Designing a minibinder for a Yersiniaceae transcriptional regulator

The target is a transcriptional regulator from Yersiniaceae, or possibly one domain of it.

Target sequence: MEMQAVYEVTPCTLRKECLLPVSLGWVAPNKTELSFVLTQAGMSIQEFALLMDVDQNYAKSWLETDHKVPYALWSVLCVCAGYGQIWRWKS

Starting binder sequence: MSIEEKLDKFLKNKLLKFLKSKKLLKNPKALKEFKEAAKEALKLYYEISEEIKGLSKTLSEKEIEEEYKQNYKVFIALLSKAYKRLIKEIEQ

Co-folded model of the target and the binder:
Amino acid sequence: MEMQAVYEVTPCTLRKECLLPVSLGWVAPNKTELSFVLTQAGMSIQEFALLMDVDQNYAKSWLETDHKVPYALWSVLCVCAGYGQIWRWKS
Amino acid sequence: MSIEEKLDKFLKNKLLKFLKSKKLLKNPKALKEFKEAAKEALKLYYEISEEIKGLSKTLSEKEIEEEYKQNYKVFIALLSKAYKRLIKEIEQ
């Protein structure tokens, strides 16, 4: 049986705290984490901005500067990426 | 204006046209699905608003204002998507 070679890419470490309700210690994602979750959702930042009716330049700023994505938009993106409804998670 | 008043105004402005055409009465399942999606979008809005209150201890007043603004815009985006789905279903 022959194993197919798998190229190892250094994965973004998405901090678990990014997937919590605020009451349980949410931390806003950095631009690398945001880019990773966009990829999991199958969307570019431009496509996500179009989906949510967000200004394109504003959305690009989350990836190009230290400006943080708002919680509501991050929460919807997490749903799109398959992480579920992070604001409803209870310990 | 409260979120409930904004939702009511949105429904009146968008649905009046179709009430006159009676297309909504001919499509009760599609209307039910829209109402359910609108309720979920409103529920999301309130739940996220409560989460945003928790951010006020770490964010500036301007940053908190932006969080609430974007939460409202998310609600409107989701409501608009539900409305477009309803229109697609009743105009087929």

All structures and binding effects here are computed predictions that only experiments could confirm.

Trial 1. What happens when the binder takes on two leucines, Q70L and K81L? Its Q70 rests against target Y58, P70 and L73, while its K81 touches target L51. Result: The predicted effect is strongly negative, so the starting design remains the parent sequence, the one on which new mutations are made. The variant has no reliable bound pose, leaving no contacts to explain the loss.

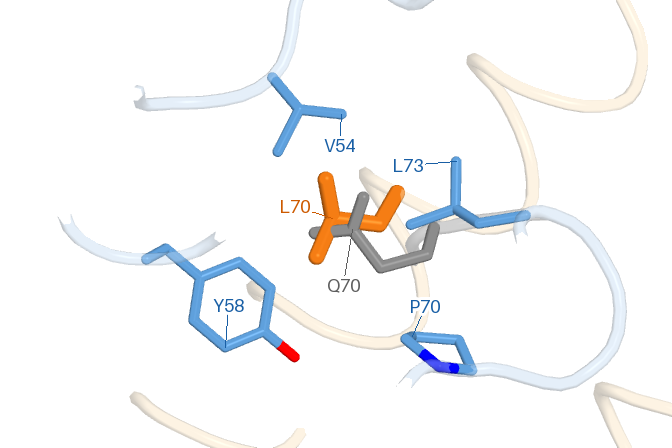
Q70L beside target V54, Y58, P70 and L73, with the old side chain in gray, the new one in orange and target residues in blue. The close-ups each come from a single predicted structure, whose polar contacts are dashed; the text follows the consensus of the predictions, so the two can differ.

Trial 2. What if Q70L is paired with L44M? Binder L44, in helix 3, lies against target W87, and Q70 meets the target's Y58 patch from helix 4. Result: The predicted effect is positive, and both mutations enter the parent sequence. M44 and L70 keep their predecessors' partners. Binder K73 gains a hydrogen bond to the backbone of target D53, and binder V74 now reaches target V76. Leucine plausibly suits its largely nonpolar patch, but it was also present in trial 1, so its value may depend on the accompanying mutation.

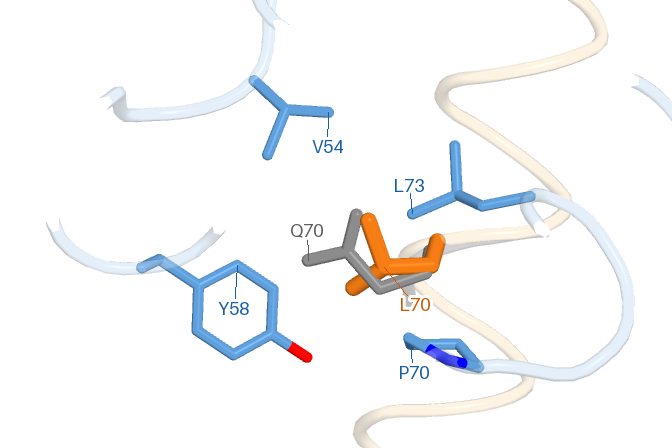
Q70L among target V54, Y58, P70 and L73.

Trial 3. How does the binder respond to V74G and A77G? V74 nestles among target M52, A72, L73 and V76, and A77 also touches M52. Result: A large negative effect is predicted, and the parent sequence stays. G74 only grazes target M52, G77 hardly reaches target L51, and binder E40 loses its salt bridge to target R88, although a few contacts form elsewhere. Glycine probably costs both nonpolar packing and helix stability.

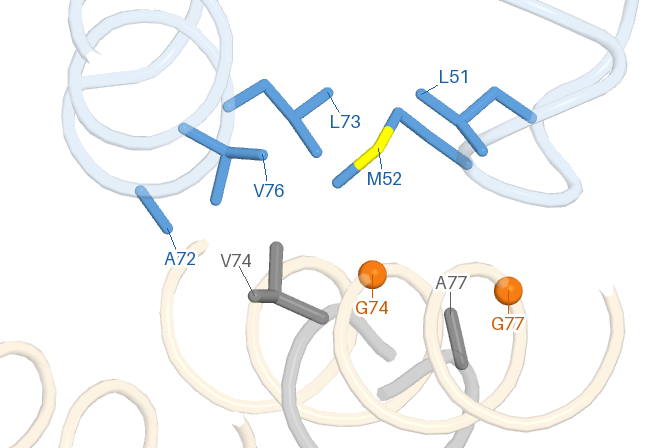
V74G and A77G with target L51, M52, A72, L73 and V76.

Trial 4. What do I48S and G54K do to helix 3? Binder I48 contacts target Y71, A72 and W87, whereas G54 just brushes target V22. Result: Their predicted effect is strongly negative, and neither is kept. No dependable complex emerges. Serine may be too small and polar for the aromatic surroundings of position 48, though the lysine could also contribute.

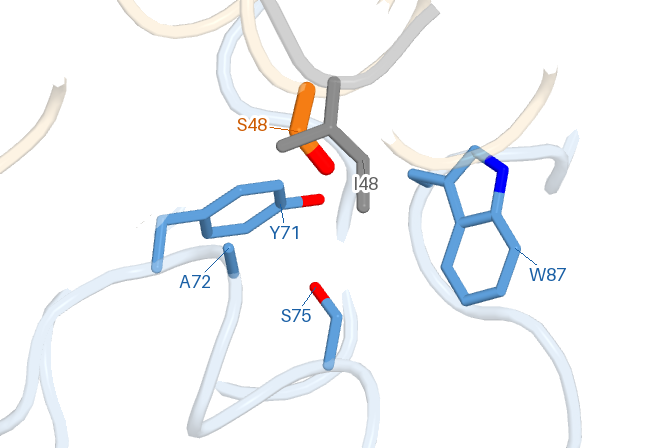
I48S overlaid on the parent's pose, with target Y71, A72, S75 and W87.

Trial 5. How do I48N and L70F fare together? Binder I48 sits against target Y71, A72 and W87, and L70 against target Y58, P70 and L73. Result: The parent sequence stays, as the predicted effect is negative by a wide margin. The variant cannot be placed with confidence. Asparagine brings a polar amide to a hydrophobic contact and phenylalanine adds bulk, so either could be responsible.

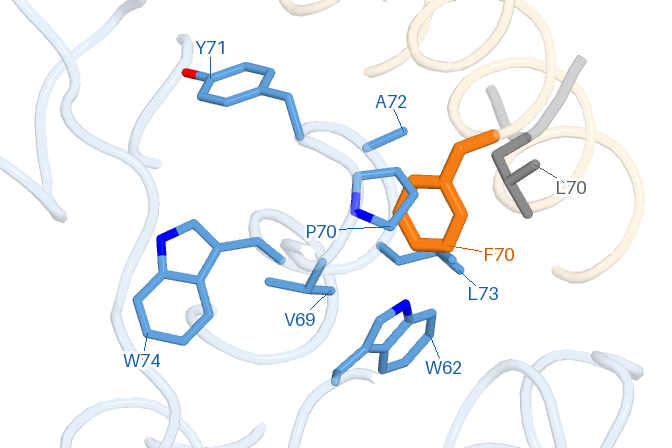
L70F overlaid on the parent's pose, near target W62, P70, Y71, A72 and L73.

Trial 6. What follows from L55F and E67K? Binder L55 touches target V22 and W26, while E67 leans on target P70 and hydrogen-bonds to the backbone of target Y71. Result: The pair has a strongly negative predicted effect and is dropped. Its binding pose is uncertain. Lysine's side chain cannot accept a hydrogen bond as glutamate's can, which may matter here, and the phenylalanine ring may fit poorly.

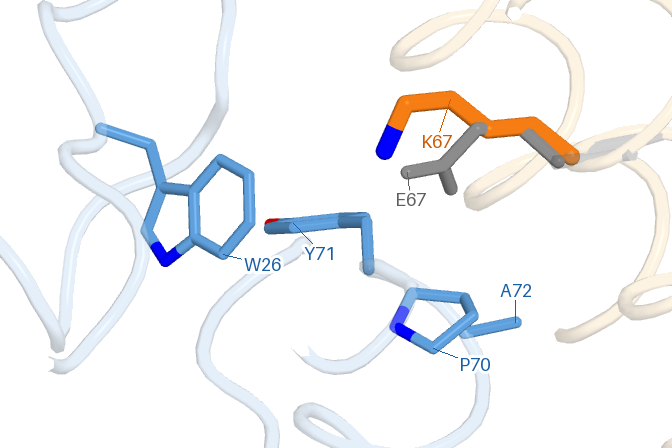
E67K overlaid on the parent's pose, with target W26, P70, Y71 and A72.

Trial 7. What about two nonpolar swaps, I48A and L55M? Binder I48 meets target Y71, A72 and W87, and L55 meets target V22 and W26. Result: The predicted effect is large and negative, leaving the parent sequence unchanged. The binder adopts a different pose in which neither new residue holds a consistent target contact. Alanine may be too short to replace isoleucine, though its effect cannot be separated from methionine's.

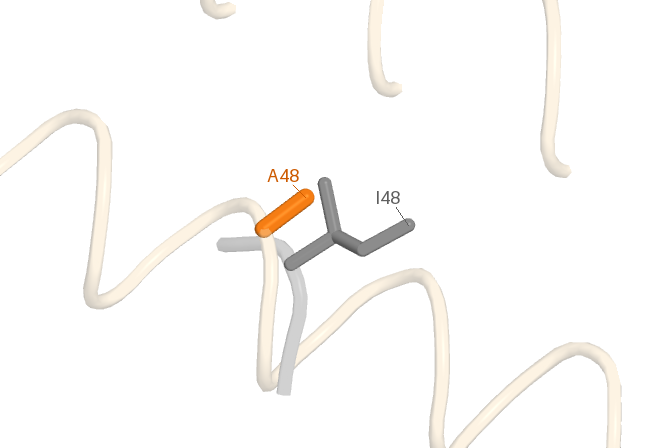
I48A, with the parent binder overlaid on the variant's pose.

Trial 8. How does helix 4 respond to N71Y and K81I? Binder N71 touches target A72, and K81 touches target L51. Result: Both are discarded after a strongly negative predicted effect. I81 still meets L51, but the binder's new tyrosine finds no stable partner. Binder K73 gains a salt bridge to target D53, while E67 loses target P70 and Y71, and V74 loses target M52. The bulky tyrosine may be disturbing how the helix sits.

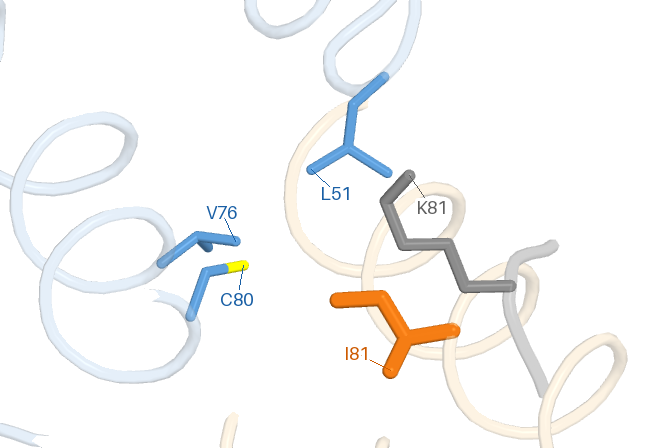
K81I near target L51, V76 and C80, with the parent binder overlaid on the variant's pose.

Trial 9. What comes of replacing two glutamates through E47D and E51L? Binder E47 lies against target W87 and R88, with a hydrogen bond to the first and a salt bridge to the second. E51 contacts target P21, V22 and Y71 and hydrogen-bonds to the backbone of V22 and S23. Result: The prediction is a large negative effect, so the parent sequence stands. No trustworthy pose is found. Aspartate may fall short at 47, and leucine's side chain cannot form hydrogen bonds at 51.

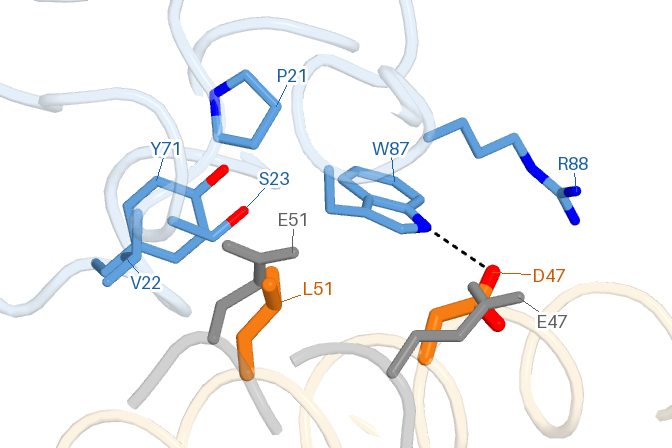
E51L and E47D with target P21, V22, S23, Y71, W87 and R88.

Trial 10. What do the neighboring mutations L70F and N71M change? Binder L70 covers target Y58, P70 and L73, and N71 adjoins target A72. Result: Their predicted effect is strongly negative, and neither carries forward. Both positions keep their partners, and F70 even adds target V54. Farther along the helix, however, V74, A77 and K81 lose target L73, M52 and L51, respectively. Extra bulk in one turn may lever the following turns away.

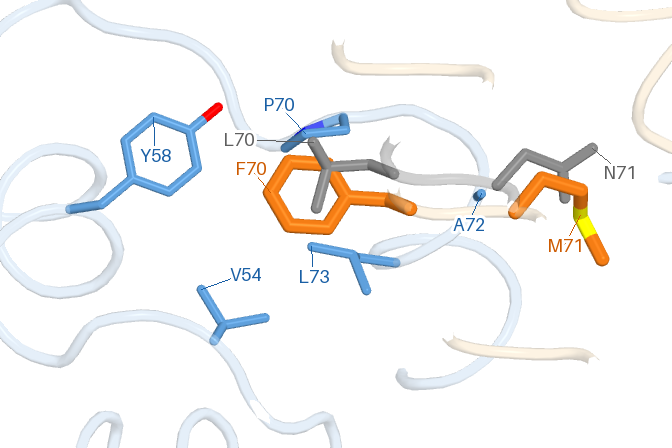
L70F and N71M with target V54, Y58, P70, A72 and L73.

Trial 11. What if I48N is combined with E67L? Binder I48 contacts target Y71, A72 and W87, while E67 engages target P70 and the Y71 backbone. Result: The predicted effect is heavily negative, and the parent sequence is retained. No convincing pose emerges. The pair probably mismatches both sites, putting a polar group at a hydrophobic contact and removing a hydrogen bond acceptor.

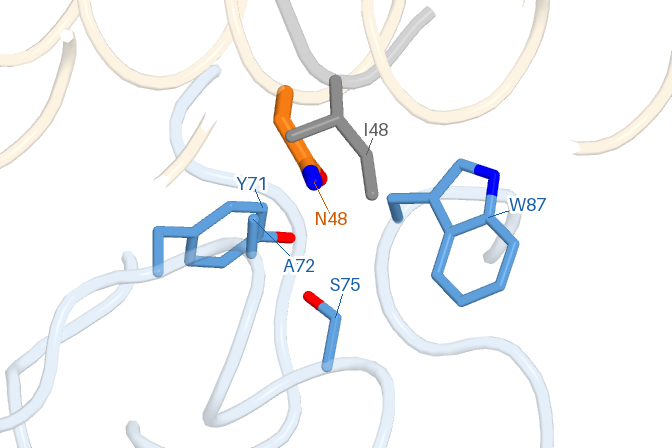
I48N overlaid on the parent's pose, with target Y71, A72, S75 and W87.

Trial 12. How do E51D and K81L fare? Binder E51 touches target P21, V22 and Y71 and bonds to the V22 and S23 backbone, while K81 rests on target L51. Result: A positive effect is predicted, and both mutations join the parent sequence. D51 gives up the backbone bonds but still touches target V22 and Y71, now hydrogen-bonding to Y71. L81 lies against target L51, and binder V74 loses target V76. The new bond or the leucine pairing could supply the gain, although K81L was also part of the loss in trial 1.

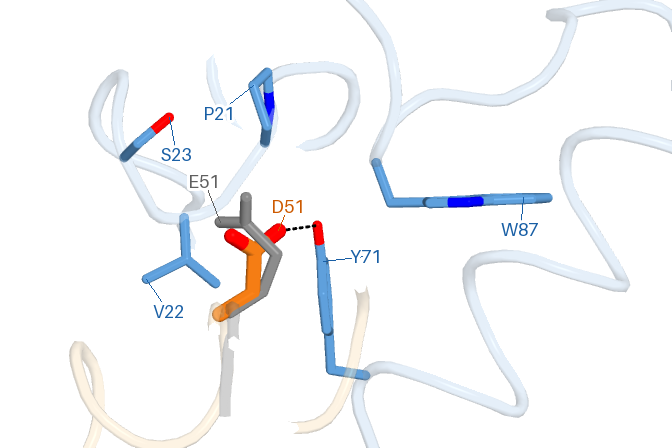
E51D with target P21, V22, S23, Y71 and W87.

Trial 13. What happens with D51M and K73R? Binder D51 touches target V22 and hydrogen-bonds to target Y71, while K73 only skims target M52 and D53. Result: The predicted effect is strongly negative, so neither is adopted. The pose shifts, neither new residue keeps a lasting contact, and binder E66 loses a hydrogen bond to target H67. Removing the aspartate's polar anchor is a plausible cause.

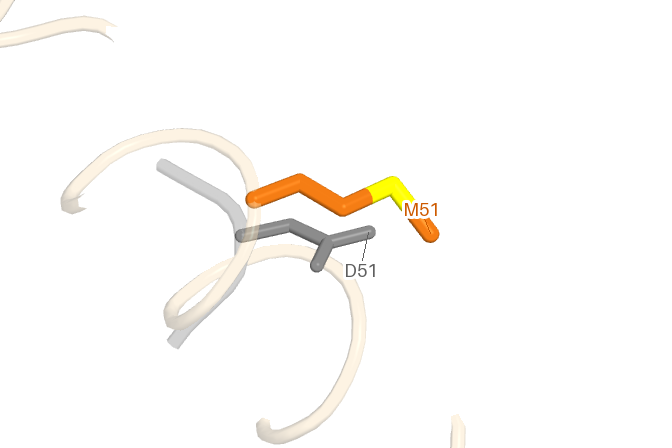
D51M, with the parent binder overlaid on the variant's pose.

Trial 14. Where do N71A and V74H lead? Both original binder residues touch target A72, and V74 also contacts target M52 and L73. Result: With a large negative effect predicted, the parent sequence stays. The variant has no well-defined placement. Histidine may be too large and polar for valine's niche, and alanine may leave a gap.

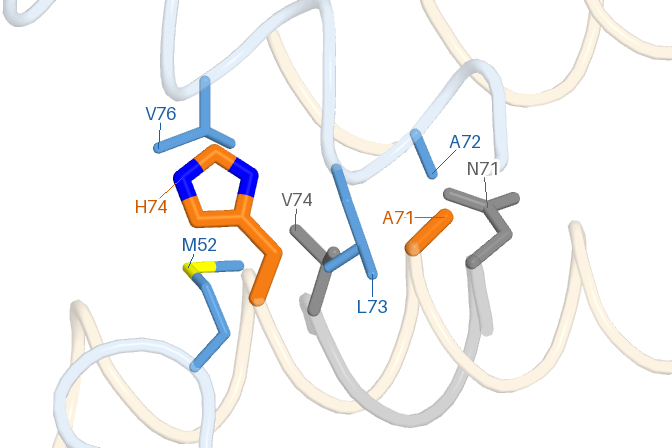
V74H and N71A with target M52, A72, L73 and V76.

Trial 15. What is the effect of E40A with V74M? Binder E40 forms a salt bridge with target R88, and V74 sits among target M52, A72 and L73. Result: It is predicted to be strongly negative, and both mutations are set aside. The complex cannot be modelled reliably. Alanine cannot make the salt bridge, and methionine, though nonpolar, may be too long for position 74.

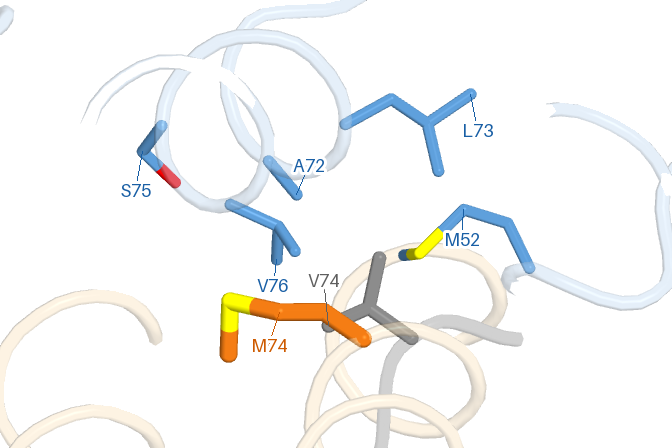
V74M with target M52, A72, L73, S75 and V76.

Trial 16. How does the binder handle two isoleucines, D51I and L55I? Its D51 contacts target V22 and hydrogen-bonds to target Y71, and its L55 lies against target V22 and W26. Result: The predicted effect is large and negative, so the parent sequence holds. No credible pose appears. Losing the acid at 51 may be the cause, or two side chains that branch close to the backbone may fit poorly.

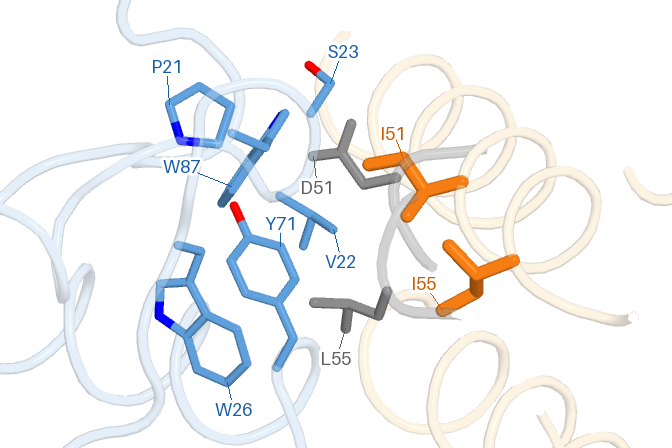
D51I and L55I with target P21, V22, S23, W26, Y71 and W87.

The best design comes from trial 12 and carries L44M, E51D, Q70L and K81L. Relative to the start, their combined predicted effect is strongly positive, and the interface is modelled with confidence.

Final binder sequence: MSIEEKLDKFLKNKLLKFLKSKKLLKNPKALKEFKEAAKEALKMYYEISEDIKGLSKTLSEKEIEEEYKLNYKVFIALLSLAYKRLIKEIEQ

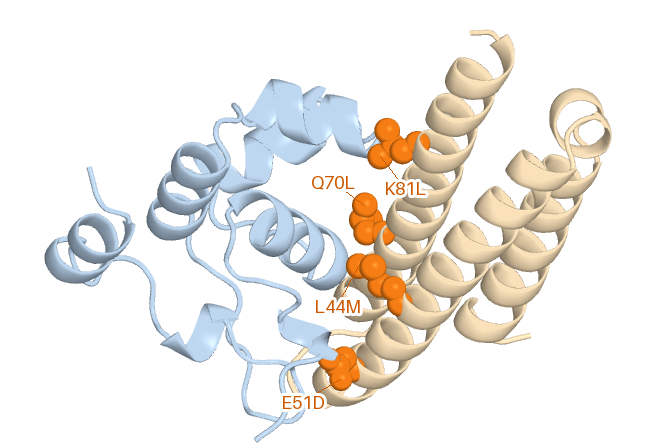
The final complex, with the target in pale blue, the binder in pale orange and the mutated side chains as orange spheres.

For this target, the predictions favor a nonpolar face of closely fitted side chains across binder helices 3 and 4. On helix 3, M44 and I48 cover target W87, I48 also meets target Y71 and A72, and L55 rests on target V22 and W26. On helix 4, L70 covers target Y58, P70 and L73, the compact N71, V74 and A77 fit around target A72 and M52, and L81 meets target L51.

They also favor acidic residues around that face. Binder E40 and E47 pair with target R88, D51 and E67 hydrogen-bond to target Y71, and E66 bonds to target Y58 and H67.

Because every trial changes two residues, lessons about single positions remain inferences. Still, the predictions repeatedly disfavor binders with small or polar residues at 48, nonpolar residues at 51, phenylalanine at 70, or glycine or bulkier residues at 74. Every variant that replaces L55, E67 or N71 also fares much worse, so those are best kept.